The target is the ATP-binding protein of a manganese ABC transporter from Pseudomonadota, or possibly one domain of it.

Target sequence: MTAPVPPAAGPAVRLQGVGLQLGATRILQGIDWQVQPGQVHALVGPNGCGKSSLIKTVLGLMPHEGQVTLHWPGAAPGVLAYVPQAIECDRTLPMTVQDFMACMLQTRPLYWGIRRSVRERIAAALAQVGMAHKASRRMGDLSGGERQRVLLAQSLVPPAQLVLLDEPMAALDQAGIAVFESLLAAWRQARATVLWVEHDLGAVRRLADHVTALRQGRLLWSRPPAALHDAEVVLQLFARRGPASEQADGNTDTDTETAAHSAARAPAHPPAEELAA

Starting minibinder, 92 residues: MKLLKEYEKRFKALEEIYEALKKAKKKGFNADLAYQAFFSRIAQQAVQVEGRKNYLKENPSEENKKEYKELKKLKKKILKLFEEFLKLYFKK

Modelled complex:
Amino acid sequence: MTAPVPPAAGPAVRLQGVGLQLGATRILQGIDWQVQPGQVHALVGPNGCGKSSLIKTVLGLMPHEGQVTLHWPGAAPGVLAYVPQAIECDRTLPMTVQDFMACMLQTRPLYWGIRRSVRERIAAALAQVGMAHKASRRMGDLSGGERQRVLLAQSLVPPAQLVLLDEPMAALDQAGIAVFESLLAAWRQARATVLWVEHDLGAVRRLADHVTALRQGRLLWSRPPAALHDAEVVLQLFARRGPASEQADGNTDTDTETAAHSAARAPAHPPAEELAA
Amino acid sequence: MKLLKEYEKRFKALEEIYEALKKAKKKGFNADLAYQAFFSRIAQQAVQVEGRKNYLKENPSEENKKEYKELKKLKKKILKLFEEFLKLYFKK
Repeated sequence: MTAPVPPAAGPAVRLQGVGLQLGATRILQGIDWQVQPGQVHALVGPNGCGKSSLIKTVLGLMPHEGQVTLHWPGAAPGVLAYVPQAIECDRTLPMTVQDFMACMLQTRPLYWGIRRSVRERIAAALAQVGMAHKASRRMGDLSGGERQRVLLAQSLVPPAQLVLLDEPMAALDQAGIAVFESLLAAWRQARATVLWVEHDLGAVRRLADHVTALRQGRLLWSRPPAALHDAEVVLQLFARRGPASEQADGNTDTDTETAAHSAARAPAHPPAEELAA
Repeated sequence: MKLLKEYEKRFKALEEIYEALKKAKKKGFNADLAYQAFFSRIAQQAVQVEGRKNYLKENPSEENKKEYKELKKLKKKILKLFEEFLKLYFKK
């Protein structure tokens, strides 16, 4: 007979009137957002619209206005995994893949060694992402795609009930994308709550349970992924961002428009993203 | 109060890691990957403390109100440590 759907292991997430200002720049404004527990929720929108800041605001570390509430299914909150977009590494840094993974797991300093149980968990996680053979490689010697696989692997130890993904596929080749898709399926089956920042709407349509669109720091809509089959819905996401030049034929207003676009597209980075990575 | 004591223990460990990061920065070591690990750990604590606070607020009792007050203090310490971490990472 049909087995019942397991209860959610991950939290529900609620944002009420959430705003975020960093310096003179308003990043988020008036966010009211409901995230159902145990589902994959994609967050989409143009670059610089605040997607990364929004998922980081869920962590409660941003100097936000309004309320952020996590409703865990039990009295004890579960485990968070955060997978940032891939970072650049200093090629001279002597930190190995195994060292990096151990920083996430053990409570004692690395110079006292890595406990066998931690080493074994690291090896298992690296195997799941196809990196078992590179545990002793230096992080700086990896390709961007290999580093992204390591960042995915760190999210598997310990198993998480809240997973935050910031463009996790950006550096991956097709084999790496297949690995990511299998991890996403596993999180869904475990009934984790997944918040997934993504620009690839095809992937979102195939893999998400719900889609929320963000534009210019505001929620535009929150719909099932089937809504992404509607071209007008998709076009709303990518309305023009800057003033169009009114210049007639001849030289475009390139220098002025580029400066305005650069200022308006100040990185949607909270300082924490560079620190967390 | 068992979770509170566990969270306080984890916060003390996090402070020790932060002090190690400060020493590495002053010696001129590039510690970007260690900063990523620190963020993951402080984010974990922040999320868990806030989640427990929410549960206690929704399930009031004299014992739970007492624990809630202590977790509010702990959350403030976590946020202060995170602010110091941001200054360390970006400039000062």

The site combined nonpolar patches, around target L59 and L61 and around L93, F100 and M104, with exposed strand backbone at L80. The binder's second helix lay across this surface, and its third helix reached target L61 and the C-terminal tail. All structures and binding changes described here are computational predictions, not experimental observations. Each mutant was made from, and compared with, the best design up to that point, called the parent sequence. Replacements always refer to binder positions.

## Q44R

Binder Q44, in helix 2, rested against target V79 and L80 and hydrogen-bonded to the L80 backbone. With Q44R, computed binding went down sharply. The mutant could not be placed reliably on the target. A neutral amide probably suits this strand backbone better than the longer, charged arginine.

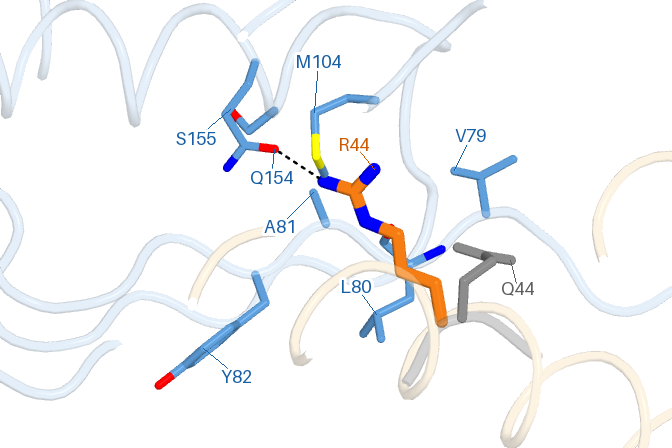
Q44R near target V79, L80 and Y82, with the old side chain in gray, the new one in orange and target residues in blue. In every panel, a dashed line is a polar contact in that particular model; the discussion ignores those that don't recur across predictions.

## F39I

F39I replaced a helix 2 ring that lay against target L59, L61 and Y82. The modelled interaction became far weaker. No dependable bound structure emerged, but the smaller, branched isoleucine presumably could not cover the same nonpolar patch.

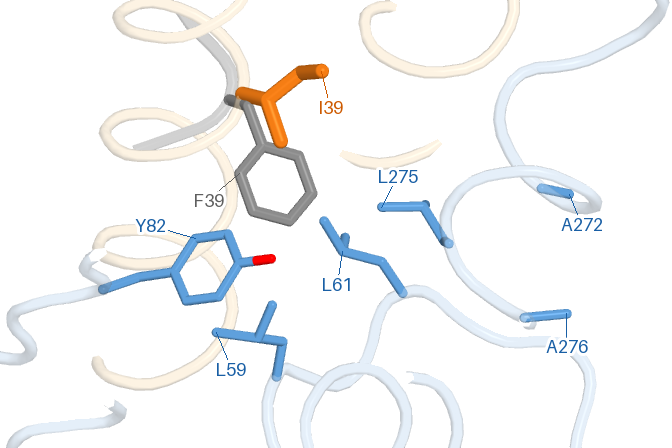
F39I shown with target L59, L61 and Y82.

## L86E

L86E put an acid in helix 3, where leucine had touched L275 of the target's tail. Computed binding went up greatly, and this mutant became the parent sequence. Binder E86 formed a salt bridge with target K56, the binder shifted, and its F90 also left target L275. Pairing with the lysine was probably worth more than the nonpolar contacts with the tail.

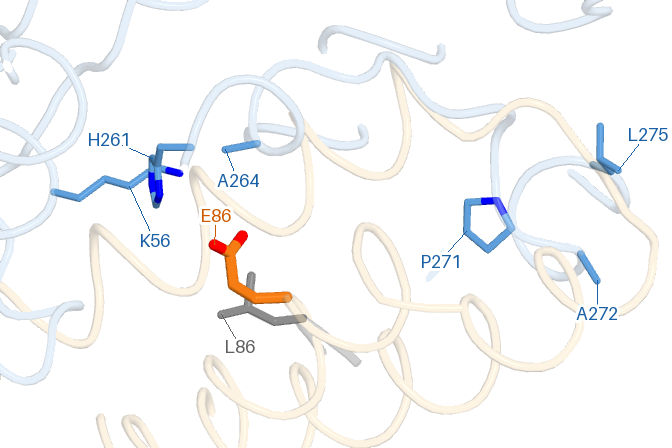
L86E with target K56 and tail residues including L275.

## N30D, N54Q and L79V

N30D changed a loop residue that grazed target D90, and N54Q a helix 2 residue that grazed target T69, L70 and H71. L79V shortened a helix 3 side chain resting on target L61. The modelled interface improved, and all three replacements joined the parent sequence.

Binder D30 hydrogen-bonded to the backbone of target D90, despite their like charges. Q54 settled against target T69, and binder V79 touched target L61 and P63. The binder moved, bringing its F82 onto target K56 and M62 while losing hydrogen bonds to target G78 and A75. Better seating of helix 3 may have helped, but no single replacement can be credited.

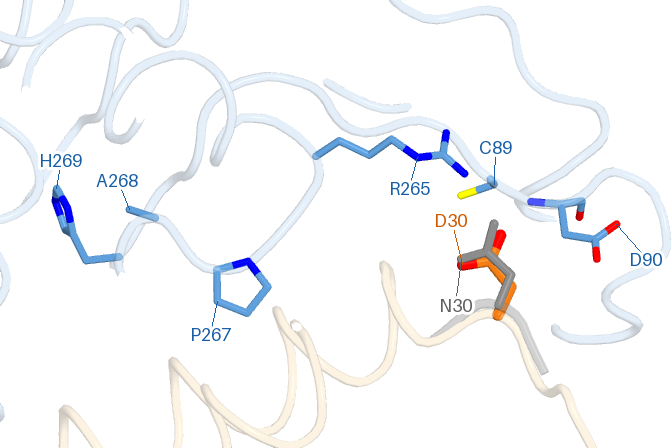
N30D beside target C89 and D90.

## K76H, E86D and F90M

K76H, E86D and F90M all lay in helix 3. Of the old residues, only E86 had a stable partner, target K56. Computed binding went down. Binder D86 hardly reached the lysine, and H76 and M90 made no lasting contact. Aspartate was probably too short to keep the salt bridge, although it was not tested alone.

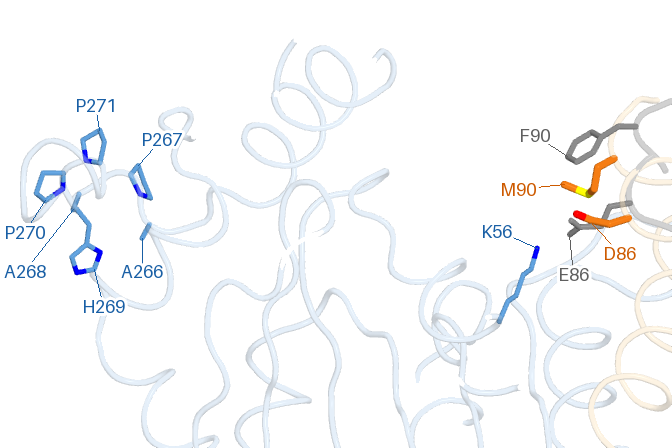
F90M and E86D with target K56 and tail residues A266 to P271.

## D30E, S40N and Q44R

This mutant combined D30E, S40N and Q44R. Binder D30 had bonded to the backbone of target D90, S40 had touched target M104, and Q44 had bonded to the backbones of target G78 and L80. The modelled interaction got weaker.

In the shifted complex, E30 only brushed target D90, while N40 touched target Y82 and M104. R44 kept the bond to target L80 but lost G78 and V79. The missing backbone bonds may explain the decline, in line with the earlier result for Q44R.

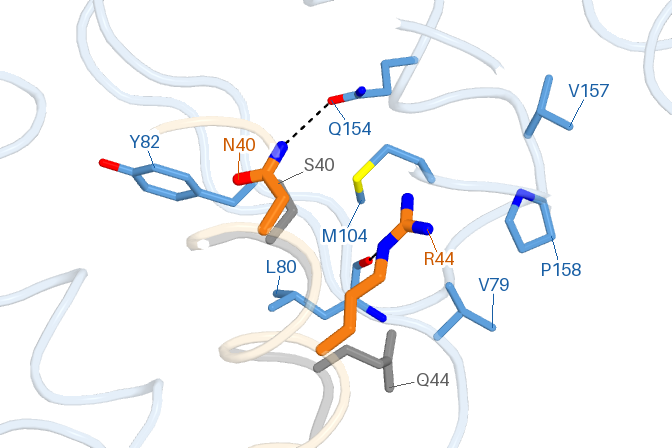
Q44R and S40N among target V79, L80, Y82 and M104.

## F29V, Y35R and A37M

F29V removed a loop ring from target L93. In helix 2, Y35R changed a residue that skimmed target K56, and A37M one that skimmed target C103 and M104. Computed binding stayed about level, and the parent sequence was kept. Binder V29 and R35 had no persistent contacts, but M37 pressed against target C103 and M104, and binder D32 gained a bond to the backbone of target E88. Gains and losses may have cancelled.

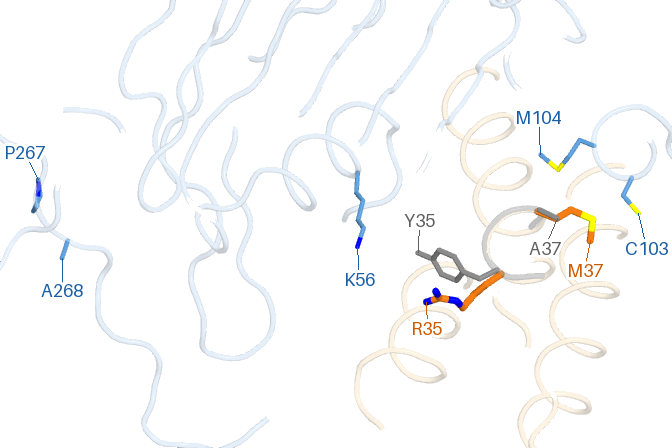
A37M and Y35R with target C103, M104 and K56.

## Y89F

Y89F took the hydroxyl off a helix 3 residue with no regular target contact. The modelled interface was about as good as before, and the replacement was not retained. Binder F89 also stayed unengaged, which probably explains the indifference. A new backbone bond between binder V47 and target L59 brought no evident benefit.

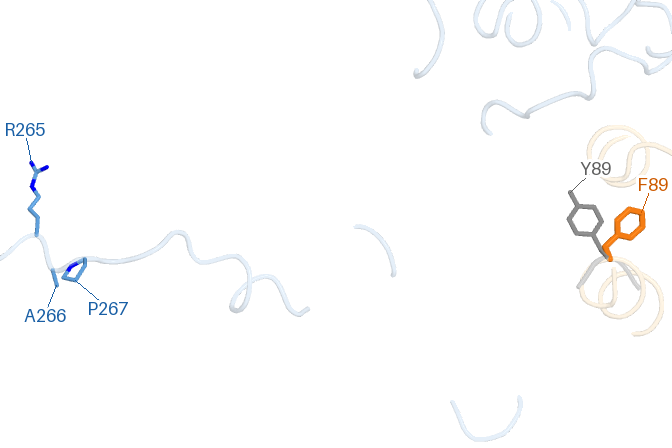
Y89F near target R265, A266 and P267.

## F39Q, S40A and Q44R

F39Q, S40A and Q44R altered the middle of helix 2. F39 had covered target K56, L59, L61 and Y82, S40 had met target M104, and Q44 had held the target backbone at G78 and L80. The modelled interface deteriorated severely.

The binder shifted, leaving Q39 and A40 touching only target Y82, and R44 only target L80. Losing both the ring's nonpolar coverage and part of the backbone bonding was the likely cause, though the contributions could not be separated.

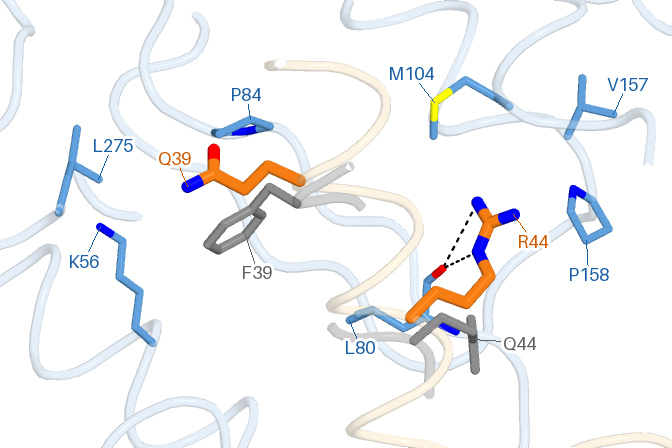
Q44R and F39Q with target K56, L80, P84 and M104.

## D32Q

D32Q neutralized a helix 2 residue in marginal contact with target I87 and E88. Computed binding was essentially unchanged, so the parent sequence stood. Binder Q32 met the same pair just as lightly, suggesting that the charge at this peripheral position mattered little.

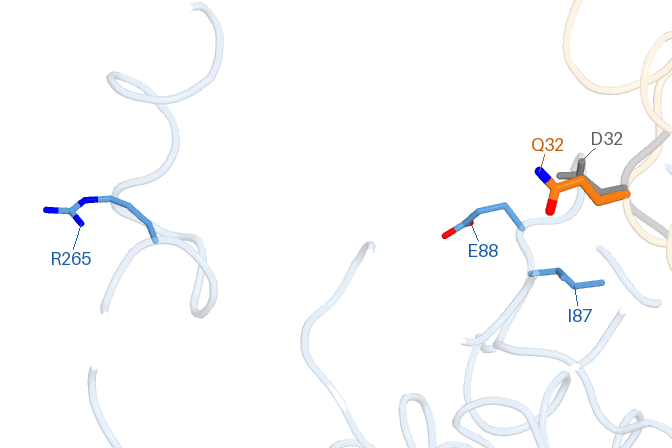
D32Q next to target I87 and E88.

## A46K, Q48M and E83K

In helix 2, A46K enlarged a residue lying against target G60 and L61, and Q48M changed one lying against target P77. E83K reversed a helix 3 charge that had no stable partner. The modelled interaction grew much weaker.

Binder K46 hydrogen-bonded to the backbone of target G60 but lost the alanine's packing, and M48 only skimmed target P77 and G78. K83 remained free. As the binder moved, its F39, I42 and V47 lost target K56, L61 and L70, respectively. Lysine may have been too large for a close-fitting spot, but its effect was not isolated.

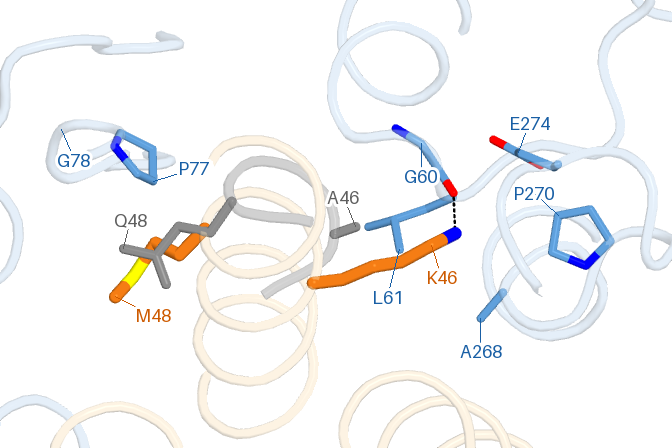
A46K and Q48M with target G60, L61, P77 and G78.

## V47Y

Binder V47, in helix 2, sat among target L59, L70 and W72. On replacing it with tyrosine, V47Y, computed binding went down. Y47 reached target L70, P77, L80 and L162 and made a backbone-to-backbone bond with L59, but lost the packing against L59 and W72. The compact valine apparently fitted this hollow better, even though tyrosine reached further.

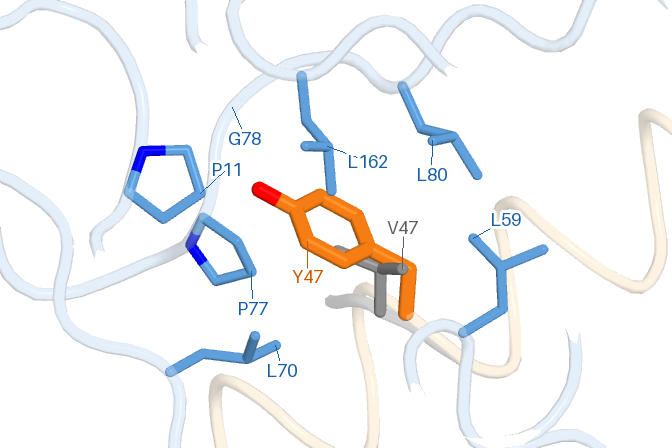
V47Y surrounded by target L59, L70, P77, L80 and L162.

## D30V, Q36W and Y89L

D30V replaced the loop residue bonded to target D90, Q36W a helix 2 residue resting on target P84 and I87, and Y89L an unengaged one. The modelled interaction held roughly steady, and none was carried forward.

Binder W36 kept the old contacts and extended to target Y82, F100, M104, L151 and Q154, while V30 and L89 had no lasting partners. The added packing may have offset the lost loop bond, or neither may have mattered much.

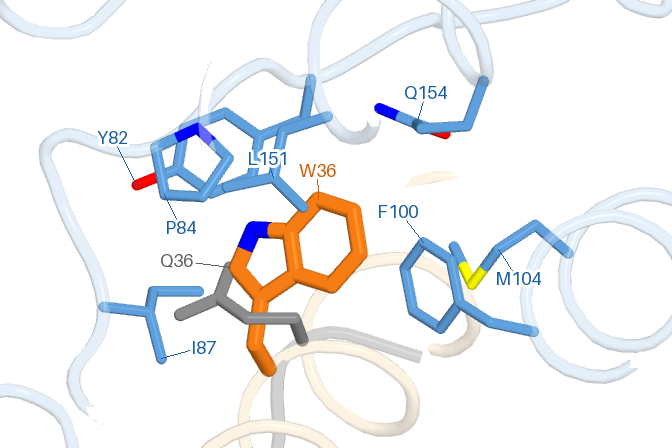
Q36W among target Y82, P84, I87, F100 and M104.

## L33P, V79I and K87Y

L33P changed a residue early in helix 2 that nestled among target C89, L93, M95, F100 and M139. In helix 3, V79I enlarged a residue touching target L61 and P63, and K87Y changed one without a stable contact. Computed binding hardly moved, leaving the parent sequence in place.

Binder P33 exchanged target M139 for I87, I79 added target M62, and Y87 stayed free. Proline was probably tolerated because a helix's first turn does not need the backbone NH that it lacks.

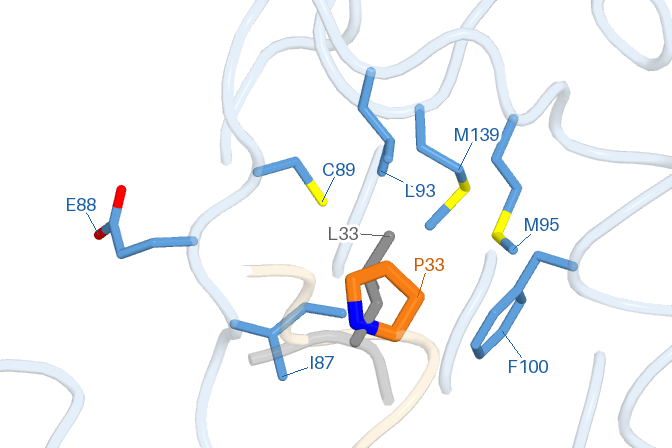
L33P with target I87, C89, L93, M95, F100 and M139.

## Y35F, E58V and K76R

Y35F and E58V altered helix 2 residues that lightly touched target K56 and H71, respectively, and K76R an unengaged helix 3 residue. The modelled interface deteriorated. None of the new side chains made a lasting contact, and the binder shifted, its Q48 regaining a bond to the backbone of target G78. These contacts do not clearly explain the decline.

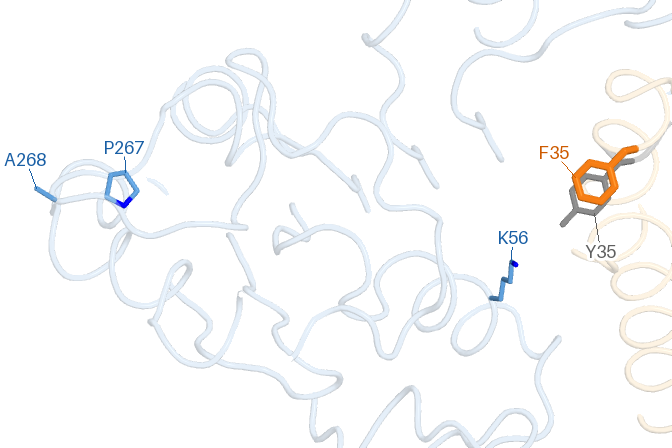
Y35F near target K56, P267 and A268.

## F90W

F90W enlarged a ring at the end of helix 3 that had no stable target contact. There was no appreciable change in computed binding, and the replacement was not kept. Binder W90 touched target H269, but this tail is probably flexible and may offer little to hold.

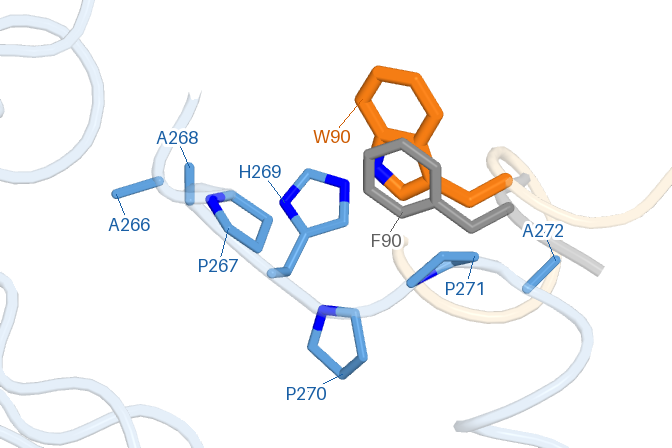
F90W alongside target tail residues A266 to A272, including H269.

## The final design and what the target wants

The best design carried L86E, N30D, N54Q and L79V. Its modelled interaction was far stronger than that of the starting design, and its interface was predicted with confidence.

Final sequence: MKLLKEYEKRFKALEEIYEALKKAKKKGFDADLAYQAFFSRIAQQAVQVEGRKQYLKENPSEENKKEYKELKKLKKKIVKLFEEFEKLYFKK

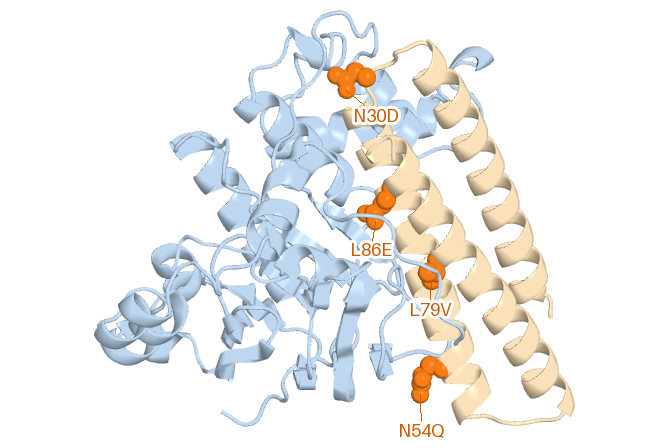
The whole final complex, with the target in pale blue, the binder in pale orange and side chains that differ from the start as orange spheres.

The predictions favored a binder anchored through helix 2. That meant an aromatic ring at position 39 against target L59, L61 and Y82, glutamine at 44 for the target backbone at G78 and L80, and a compact nonpolar residue at 47 beside target L70 and W72. A small residue at 46 was probably preferred too. On helix 3, they favored glutamate at 86, long enough to pair with target K56, with nonpolar residues at 79 and 82 lying over target L61. Binder D30, Q54 and V79 were supported only as a group, and positions 32, 89 and 90 tolerated the single replacements tried.

The predictions argued against arginine at binder position 44, losing the ring at 39 and tyrosine at 47, and less certainly against lysine at 46 or a shorter acid at 86. Extra contacts from larger side chains, including those with the target's tail, were not enough to raise computed binding.